Q: A lone asparagine sits among aromatic and charged side chains on the helices of a TIGR02301 family protein from Devosiaceae. What does a nanobody need to bind there?

Target sequence: MMARLWKSLALAAMLAGLCAPAQAIDPLYQRQLERLAEIMGSLYFLQPLCTGPGEDWRAQMEELLTLDQPDDDRRQRLAGAFNQGYTAYARFHRACTPTAREALRRLLAEAEKTAREIHTRYAE

Starting nanobody: QVQLQESGGGLVQAGGSLRLSCATSTHNISRYVMAWFRQAPGKEREFVAVLSADGGRTDYANSVKNRFTISRDNAKNTVYLQMNSLKPEDTAVYYCAAIFGAFSTTNPSSFDNWGQGTQVTVSS

A model of the two together, with the target as the first chain:
Amino acid sequence: MMARLWKSLALAAMLAGLCAPAQAIDPLYQRQLERLAEIMGSLYFLQPLCTGPGEDWRAQMEELLTLDQPDDDRRQRLAGAFNQGYTAYARFHRACTPTAREALRRLLAEAEKTAREIHTRYAE
Amino acid sequence: QVQLQESGGGLVQAGGSLRLSCATSTHNISRYVMAWFRQAPGKEREFVAVLSADGGRTDYANSVKNRFTISRDNAKNTVYLQMNSLKPEDTAVYYCAAIFGAFSTTNPSSFDNWGQGTQVTVSS
């Protein structure tokens, strides 16, 4: 029941925009979704570095794209955000320092908060 | 940053084939999203093909699907574009591009490393 709420919202938004240009209107949650994608990219690097095998954040990003079904422009912005989050840590961190561990903890909390905000604010 | 060198461009008759190469001696490309873009005179640079950092996922522009193949040889630190069934519309300068990241993108503004380009000319 709950897992499909945003697919229904995305479909309704597309139908409401039928008179709009093809490159049309971002959903109201697009900025928050880009932040979530960025966090997932950072977690994709940090979590294996600090805790070993865990959540597959690249697979979670693929599932997000499958459920949201963005147009090409939105998909590319979301993918870019994921890569920015990954690069922010991967270029400069070689080991799980105390700073990297704190970033991991903070980003996990922010990911949960951001996902809840998207679900609560823009779901049925 | 990453210094990319394209080679293999030239003049070819319509229906022919050409193989472009993109190599670097400055970085290991195995952690980079690698892509080919092209630019015809008076046109914007357009996406051609992309290969994910792990090498398992590819995507192509619709205009080149089933004719072009992107691949990589990690031992030679080289990315290839095999171009078959060439058409005059494929005439362009072809650019190799790279971004340090884990998730493929087709947006040229997401890439921060570019080669100098190689000319491909397809005569009818």

A: The structures and binding outcomes here are all predictions, with no measurements behind them. Numbering runs sequentially along each chain, not by an antibody scheme.

Q: Compare the mutant carrying R57Y in CDR2 and F100Q and A102W in CDR3 with the parent sequence, meaning the best binder so far. Which binds more tightly?

A: The original residues have no assignable contacts, since the starting binder cannot be placed reliably. The parent sequence is still predicted to bind more tightly. The mutant's placement is also uncertain, so contacts explain nothing here.

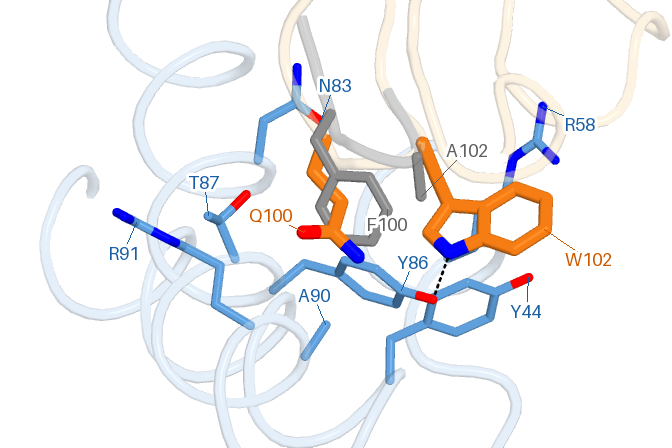
Binder substitutions A102W and F100Q, old side chains gray and new ones orange, with target residues including Tyr44, Tyr86 and Arg91 in blue. Only one of the repeated predictions is pictured each time, with dashes for its possible hydrogen bonds; the text counts only contacts that most of the models share.

Q: Would G101M, in CDR3, compromise the binder's hold?

A: Gly101 has no established partners, but yes, the predicted hold weakens. Neither version docks convincingly, leaving the cause open.

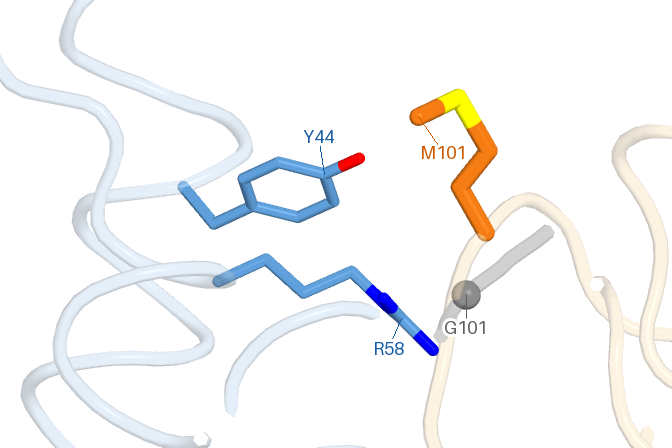
G101M near target Tyr44 and Arg58, with the old binder laid onto the new pose.

Q: Does binding rise after A102V, in the same loop?

A: Ala102 has no defined contacts either. Yes, predicted binding rises, and this becomes the parent sequence. A credible pose emerges, with Val102 against target Tyr44, Arg58, Phe82 and Tyr86 and a backbone hydrogen bond to target Asn83. Its extra methyl groups probably fill a largely aromatic hollow.

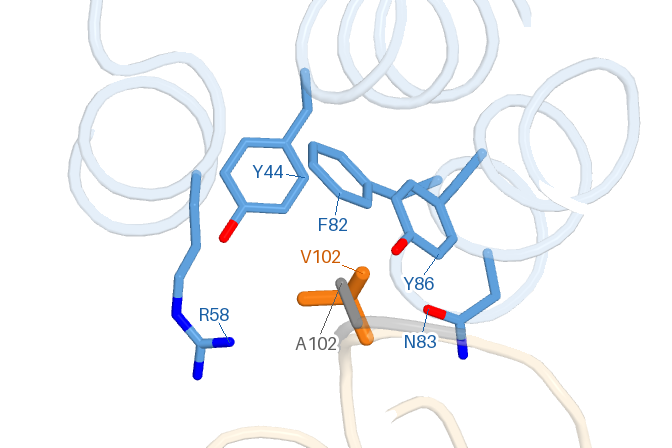
A102V with target Tyr44, Arg58, Phe82, Asn83 and Tyr86.

Q: Is F103Y, next door, bad news?

A: Phe103 rests against target Arg58, Met61, Glu62, Ala79 and Phe82, with a backbone hydrogen bond to Asn83. Yes, it is bad news for predicted binding. The pose becomes uncertain, perhaps because the added hydroxyl is hard to bury.

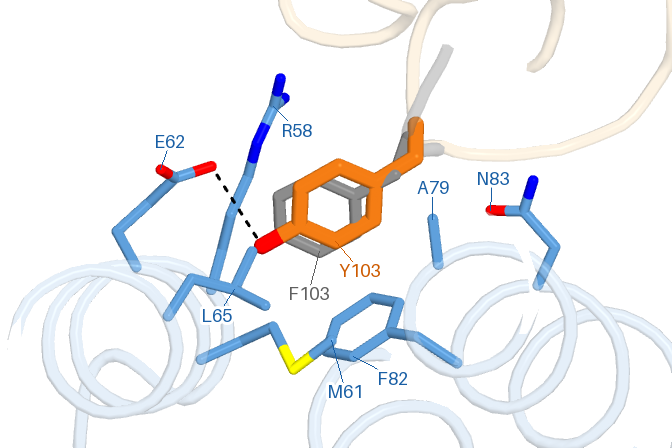
F103Y with target Met61, Glu62, Leu65 and Phe82.

Q: Does the R57L mutant outperform the parent sequence?

A: Binder Arg57 has no lasting partner at this stage. No, the mutant is predicted to underperform. It loses its defined pose, which the contacts do not explain.

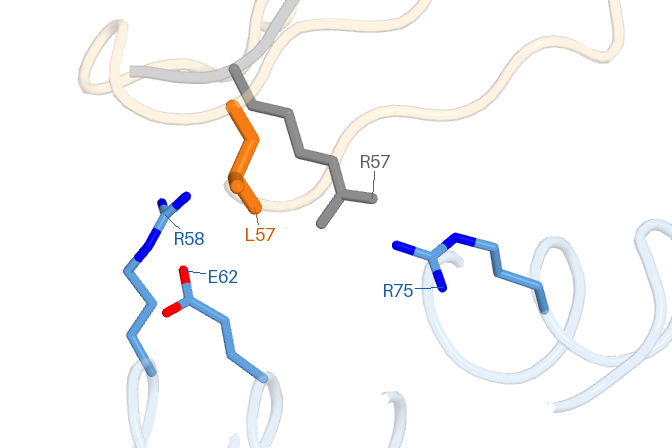
R57L with target Arg58, Glu62 and Arg75.

Q: How is binding affected by V102Y?

A: Val102 nestles among the target's aromatic rings and Arg58. The predicted effect is strongly negative. No reliable pose remains, suggesting that tyrosine overfills the hollow.

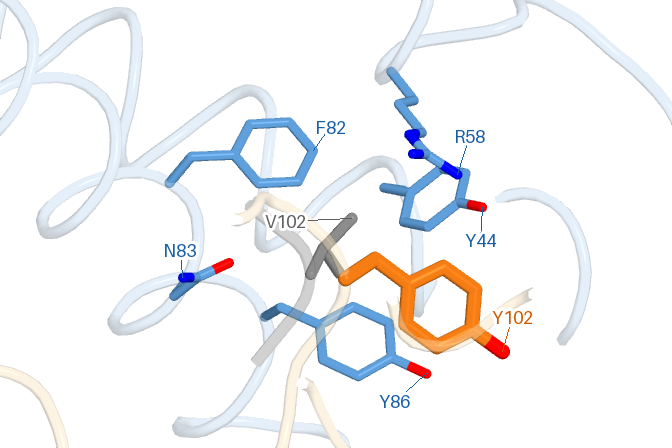
V102Y with target Tyr44, Arg58, Phe82 and Tyr86.

Q: Which binds more tightly, the CDR3 mutant T105L or the parent sequence?

A: Thr105 hydrogen-bonds to target Gln76. The mutant is predicted to bind far more tightly and is carried forward. Leu105 lies against target Gln76 and Ala79, while binder Thr106 picks up hydrogen bonding to Gln76. The loop seemingly gains nonpolar contact without sacrificing its polar link.

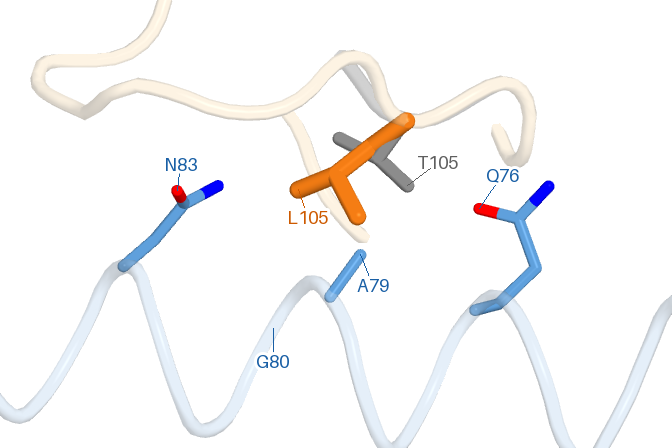
T105L with target Gln76, Ala79, Gly80 and Asn83.

Q: Would R31S, in CDR1, loosen the hold?

A: Arg31 hydrogen-bonds to the backbone of target Ala90. Loosening is unlikely, as the predicted hold stays about the same. Ser31 finds no regular partner, so that bond appears dispensable. The parent sequence keeps arginine.

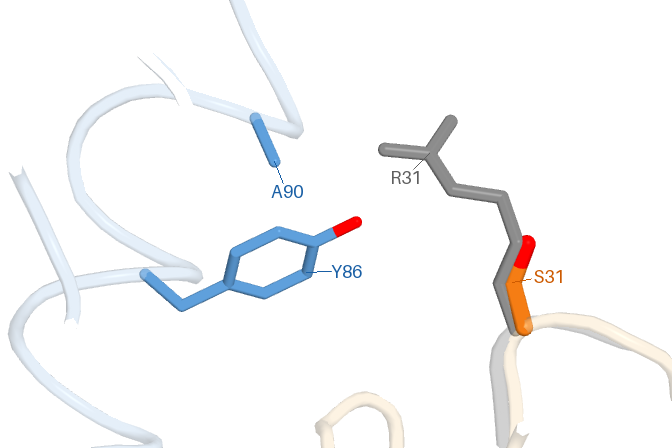
R31S with target Tyr86 and Ala90.

Q: Determine whether binding rises with R31E, R57K and F103N together.

A: Binder Arg31 and Phe103 have the contacts already described, and Arg57 now forms a salt bridge with target Glu62, near the like-charged target Arg58. No, predicted binding falls sharply. The pose is unresolved. Losing the phenyl ring may matter, but the substitutions cannot be separated.

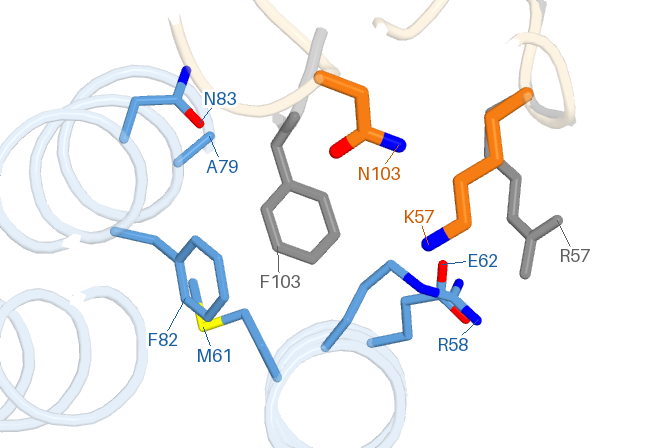
F103N and R57K laid onto the earlier design's pose, with target Arg58, Met61, Glu62 and Phe82.

Q: Is F103W bad news?

A: Phe103 occupies the patch around target Met61 and Phe82. Yes, the prediction is weaker binding. Trp103 keeps the backbone bond and reaches target Leu65 but leaves Arg58. The larger ring probably fits less comfortably.

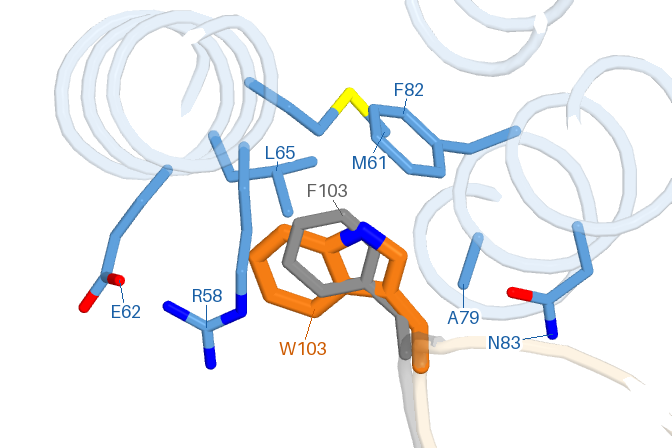
F103W with target Arg58, Met61, Leu65 and Phe82.

Q: Does a mutant with R31T, F100Y and G101R outperform the parent sequence?

A: Arg31 bonds to target Ala90, Phe100 covers target Tyr86, Thr87, Ala90 and Arg91, and Gly101 grazes target Asn83, Tyr86 and Thr87. No, it is predicted to underperform badly. It has no dependable placement. Arginine may crowd glycine's narrow space, though that substitution is not isolated.

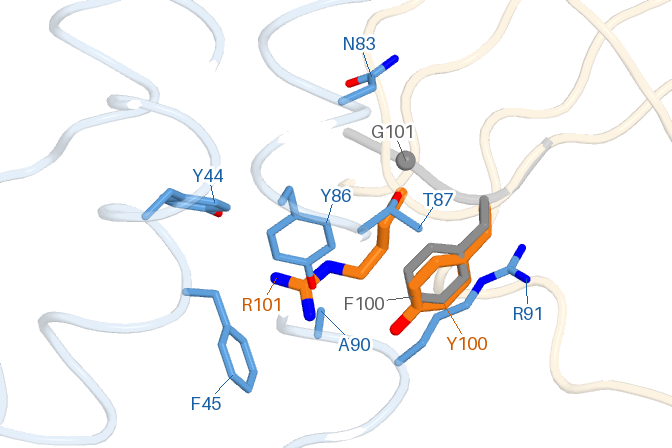
F100Y and G101R laid onto the earlier design's pose, with target Asn83, Tyr86, Thr87 and Arg91.

Q: How does V102P affect binding?

A: Val102 fills its hollow and bonds through the backbone to target Asn83. Predicted binding suffers. Pro102 still meets the aromatic rings and gains a backbone bond to target Arg58, while binder Leu105 reaches target Gly80. However, proline lacks an amide hydrogen, and losing the Asn83 bond plausibly outweighs those gains.

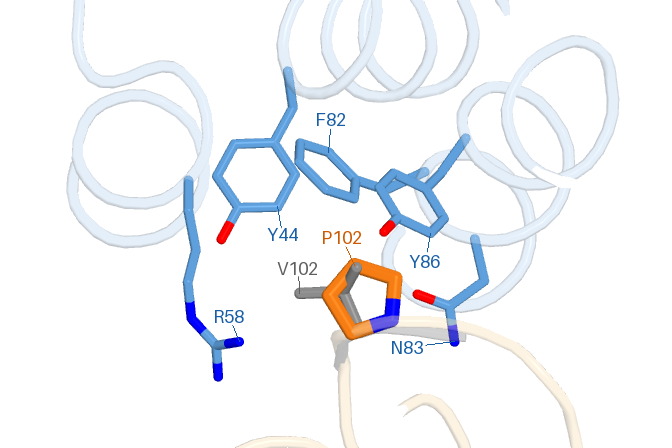
V102P with target Tyr44, Arg58, Asn83 and Tyr86.

Q: Compare T106Q, in CDR3, with the parent sequence. Which holds tighter?

A: Thr106 hydrogen-bonds to target Gln76 through both backbone and side chain. The parent sequence is predicted to hold tighter. Gln106 touches Gln76 but retains only the backbone bond, which probably explains the drop, even though binder Arg57 no longer sits close to target Arg58.

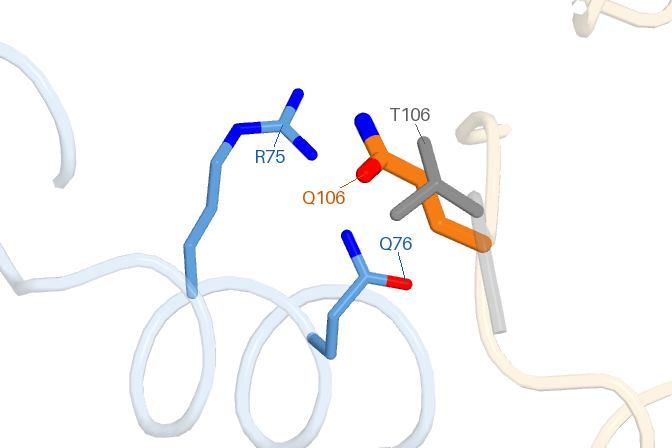
T106Q with target Arg75 and Gln76.

Q: Would D54G in CDR2, combined with F103L and S104G, compromise the hold?

A: Asp54 forms a salt bridge with target Arg58 but lies near the like-charged Glu62. Phe103 spans its patch, and Ser104 brushes target Arg75 and Ala79. Harm is unlikely: the predicted hold tightens, and all three substitutions are kept.

Leu103 retains target Ala79, Phe82 and the Asn83 bond, while both glycines make only light contact. Binder Ser52 and the Ala53 backbone now hydrogen-bond to target Arg58, and binder Arg57 is no longer near that charge. Reduced repulsion may help, but no single substitution can take the credit.

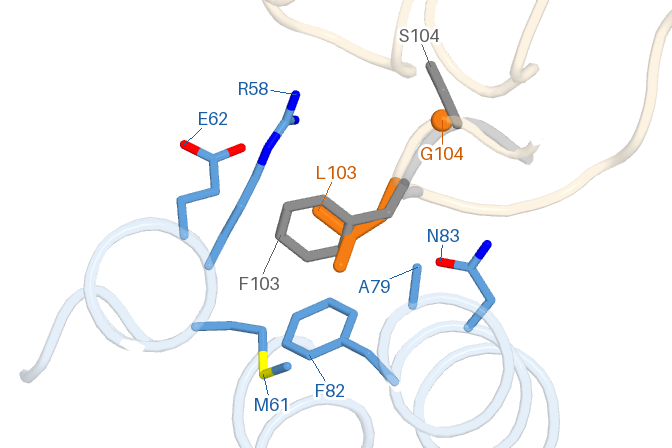
F103L and S104G with target Arg58, Ala79, Phe82 and Asn83.

Q: Does binding rise after A53Q, F100E and T106L?

A: Ala53 bonds to target Arg58, Phe100 covers the surface around target Thr87, and Thr106 grips target Gln76. No, predicted binding falls steeply. Gln53 only skims target Arg58 and Tyr86, Glu100 scarcely reaches target Thr87 and Arg91, and Leu106 has no stable contact. Any of these losses could contribute.

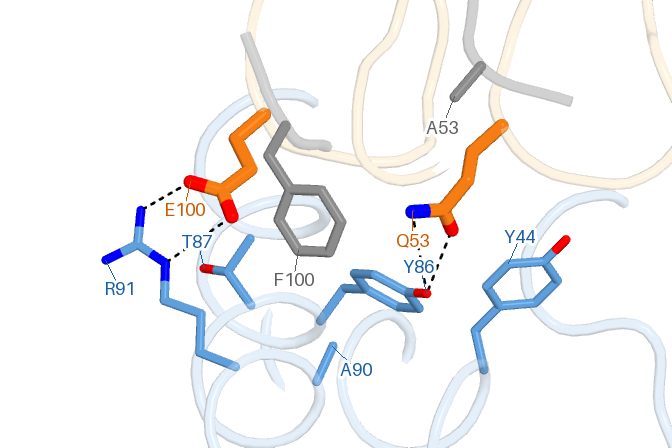
F100E and A53Q with target Tyr86, Thr87, Ala90 and Arg91.

Q: Is L103V bad news for binding?

A: Leu103 leans on target Ala79 and Phe82 and bonds to Asn83. Yes, very bad news, by prediction. Val103 keeps the same partners, so they do not explain it. A shorter side chain that branches beside the backbone may fill the space poorly.

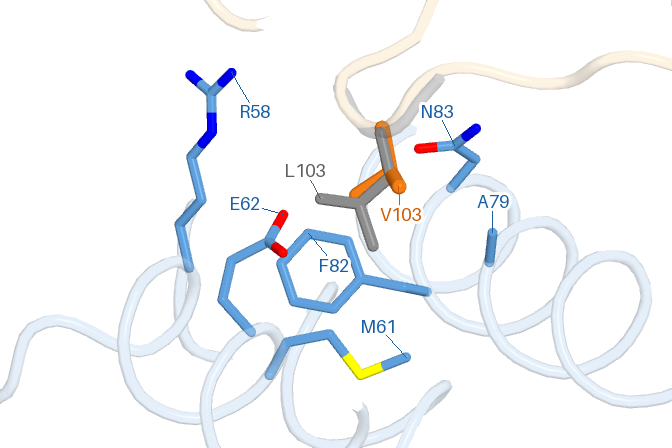
L103V with target Met61, Ala79, Phe82 and Asn83.

Q: Does S52W, in CDR2, outperform the parent sequence?

A: Ser52 hydrogen-bonds to target Arg58. No, the two are predicted to perform alike, and serine stays. Trp52 instead rests on target Glu62, perhaps an even trade of polar bonding for surface contact.

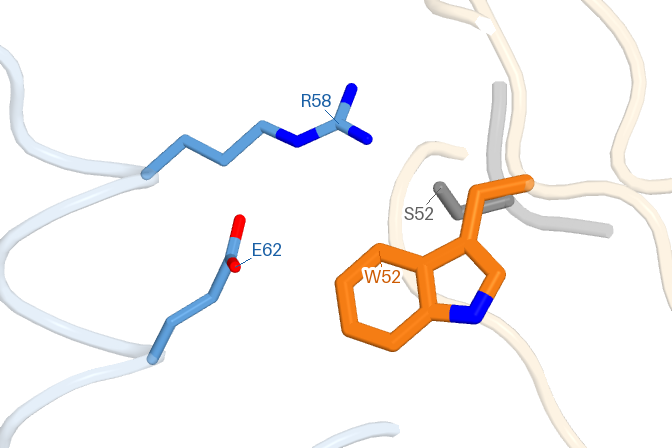
S52W with target Arg58 and Glu62.

Q: How is binding affected by L103Q?

A: Leu103 offers a nonpolar surface to target Ala79 and Phe82. Predicted binding is much weaker. Gln103 preserves those contacts and the backbone bond, so the likely cost is placing a polar amide in hydrophobic surroundings.

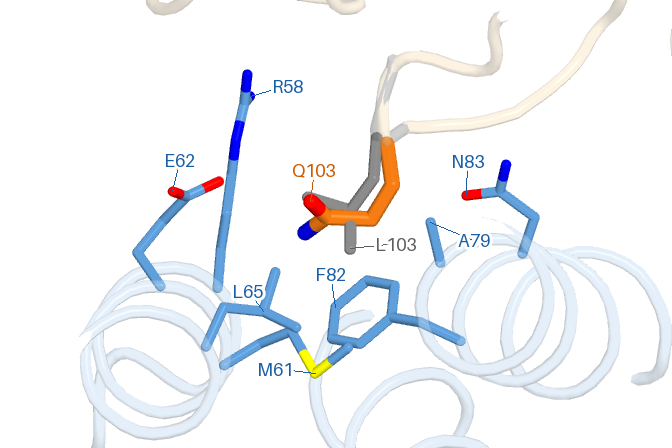
L103Q with target Met61, Leu65, Ala79 and Phe82.

Q: Which design is best overall?

A: The one carrying D54G, A102V, F103L, S104G and T105L. It has a confidently modelled interface and is predicted to bind far better than the starting nanobody.

Its sequence: QVQLQESGGGLVQAGGSLRLSCATSTHNISRYVMAWFRQAPGKEREFVAVLSAGGGRTDYANSVKNRFTISRDNAKNTVYLQMNSLKPEDTAVYYCAAIFGVLGLTNPSSFDNWGQGTQVTVSS

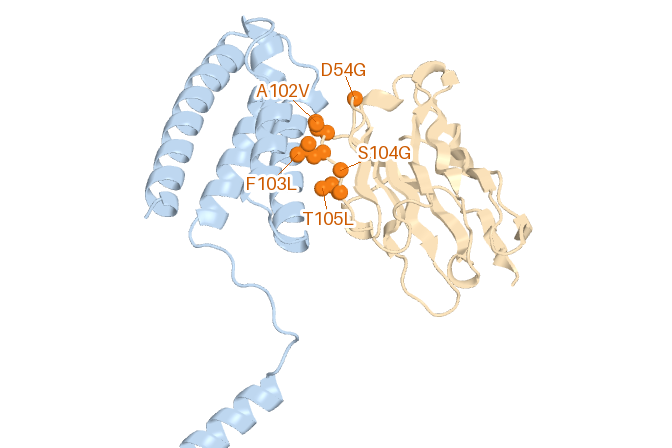
The whole final complex, target pale blue and binder pale orange, with side chains that differ from the start as orange spheres.

Q: What does this target want from a binder?

A: The predictions favor a largely hydrophobic CDR3 laid against the helices, with the backbone at binder positions 102 and 103 hydrogen-bonding to target Asn83. Position 102 suits compact valine. Position 103 accommodates leucine or phenylalanine, with leucine in the best design. Binder Phe100 covers the surface from target Tyr86 to Arg91, Leu105 covers target Ala79, and Thr106 supplies a hydroxyl to target Gln76. In CDR2, Ser52 and Ala53 engage target Arg58, although position 52, like 31 in CDR1, tolerates a change.

The predictions argue against tyrosine or proline at 102, against tyrosine, tryptophan, valine or glutamine at 103, and against methionine at 101, leucine at 57 or glutamine at 106.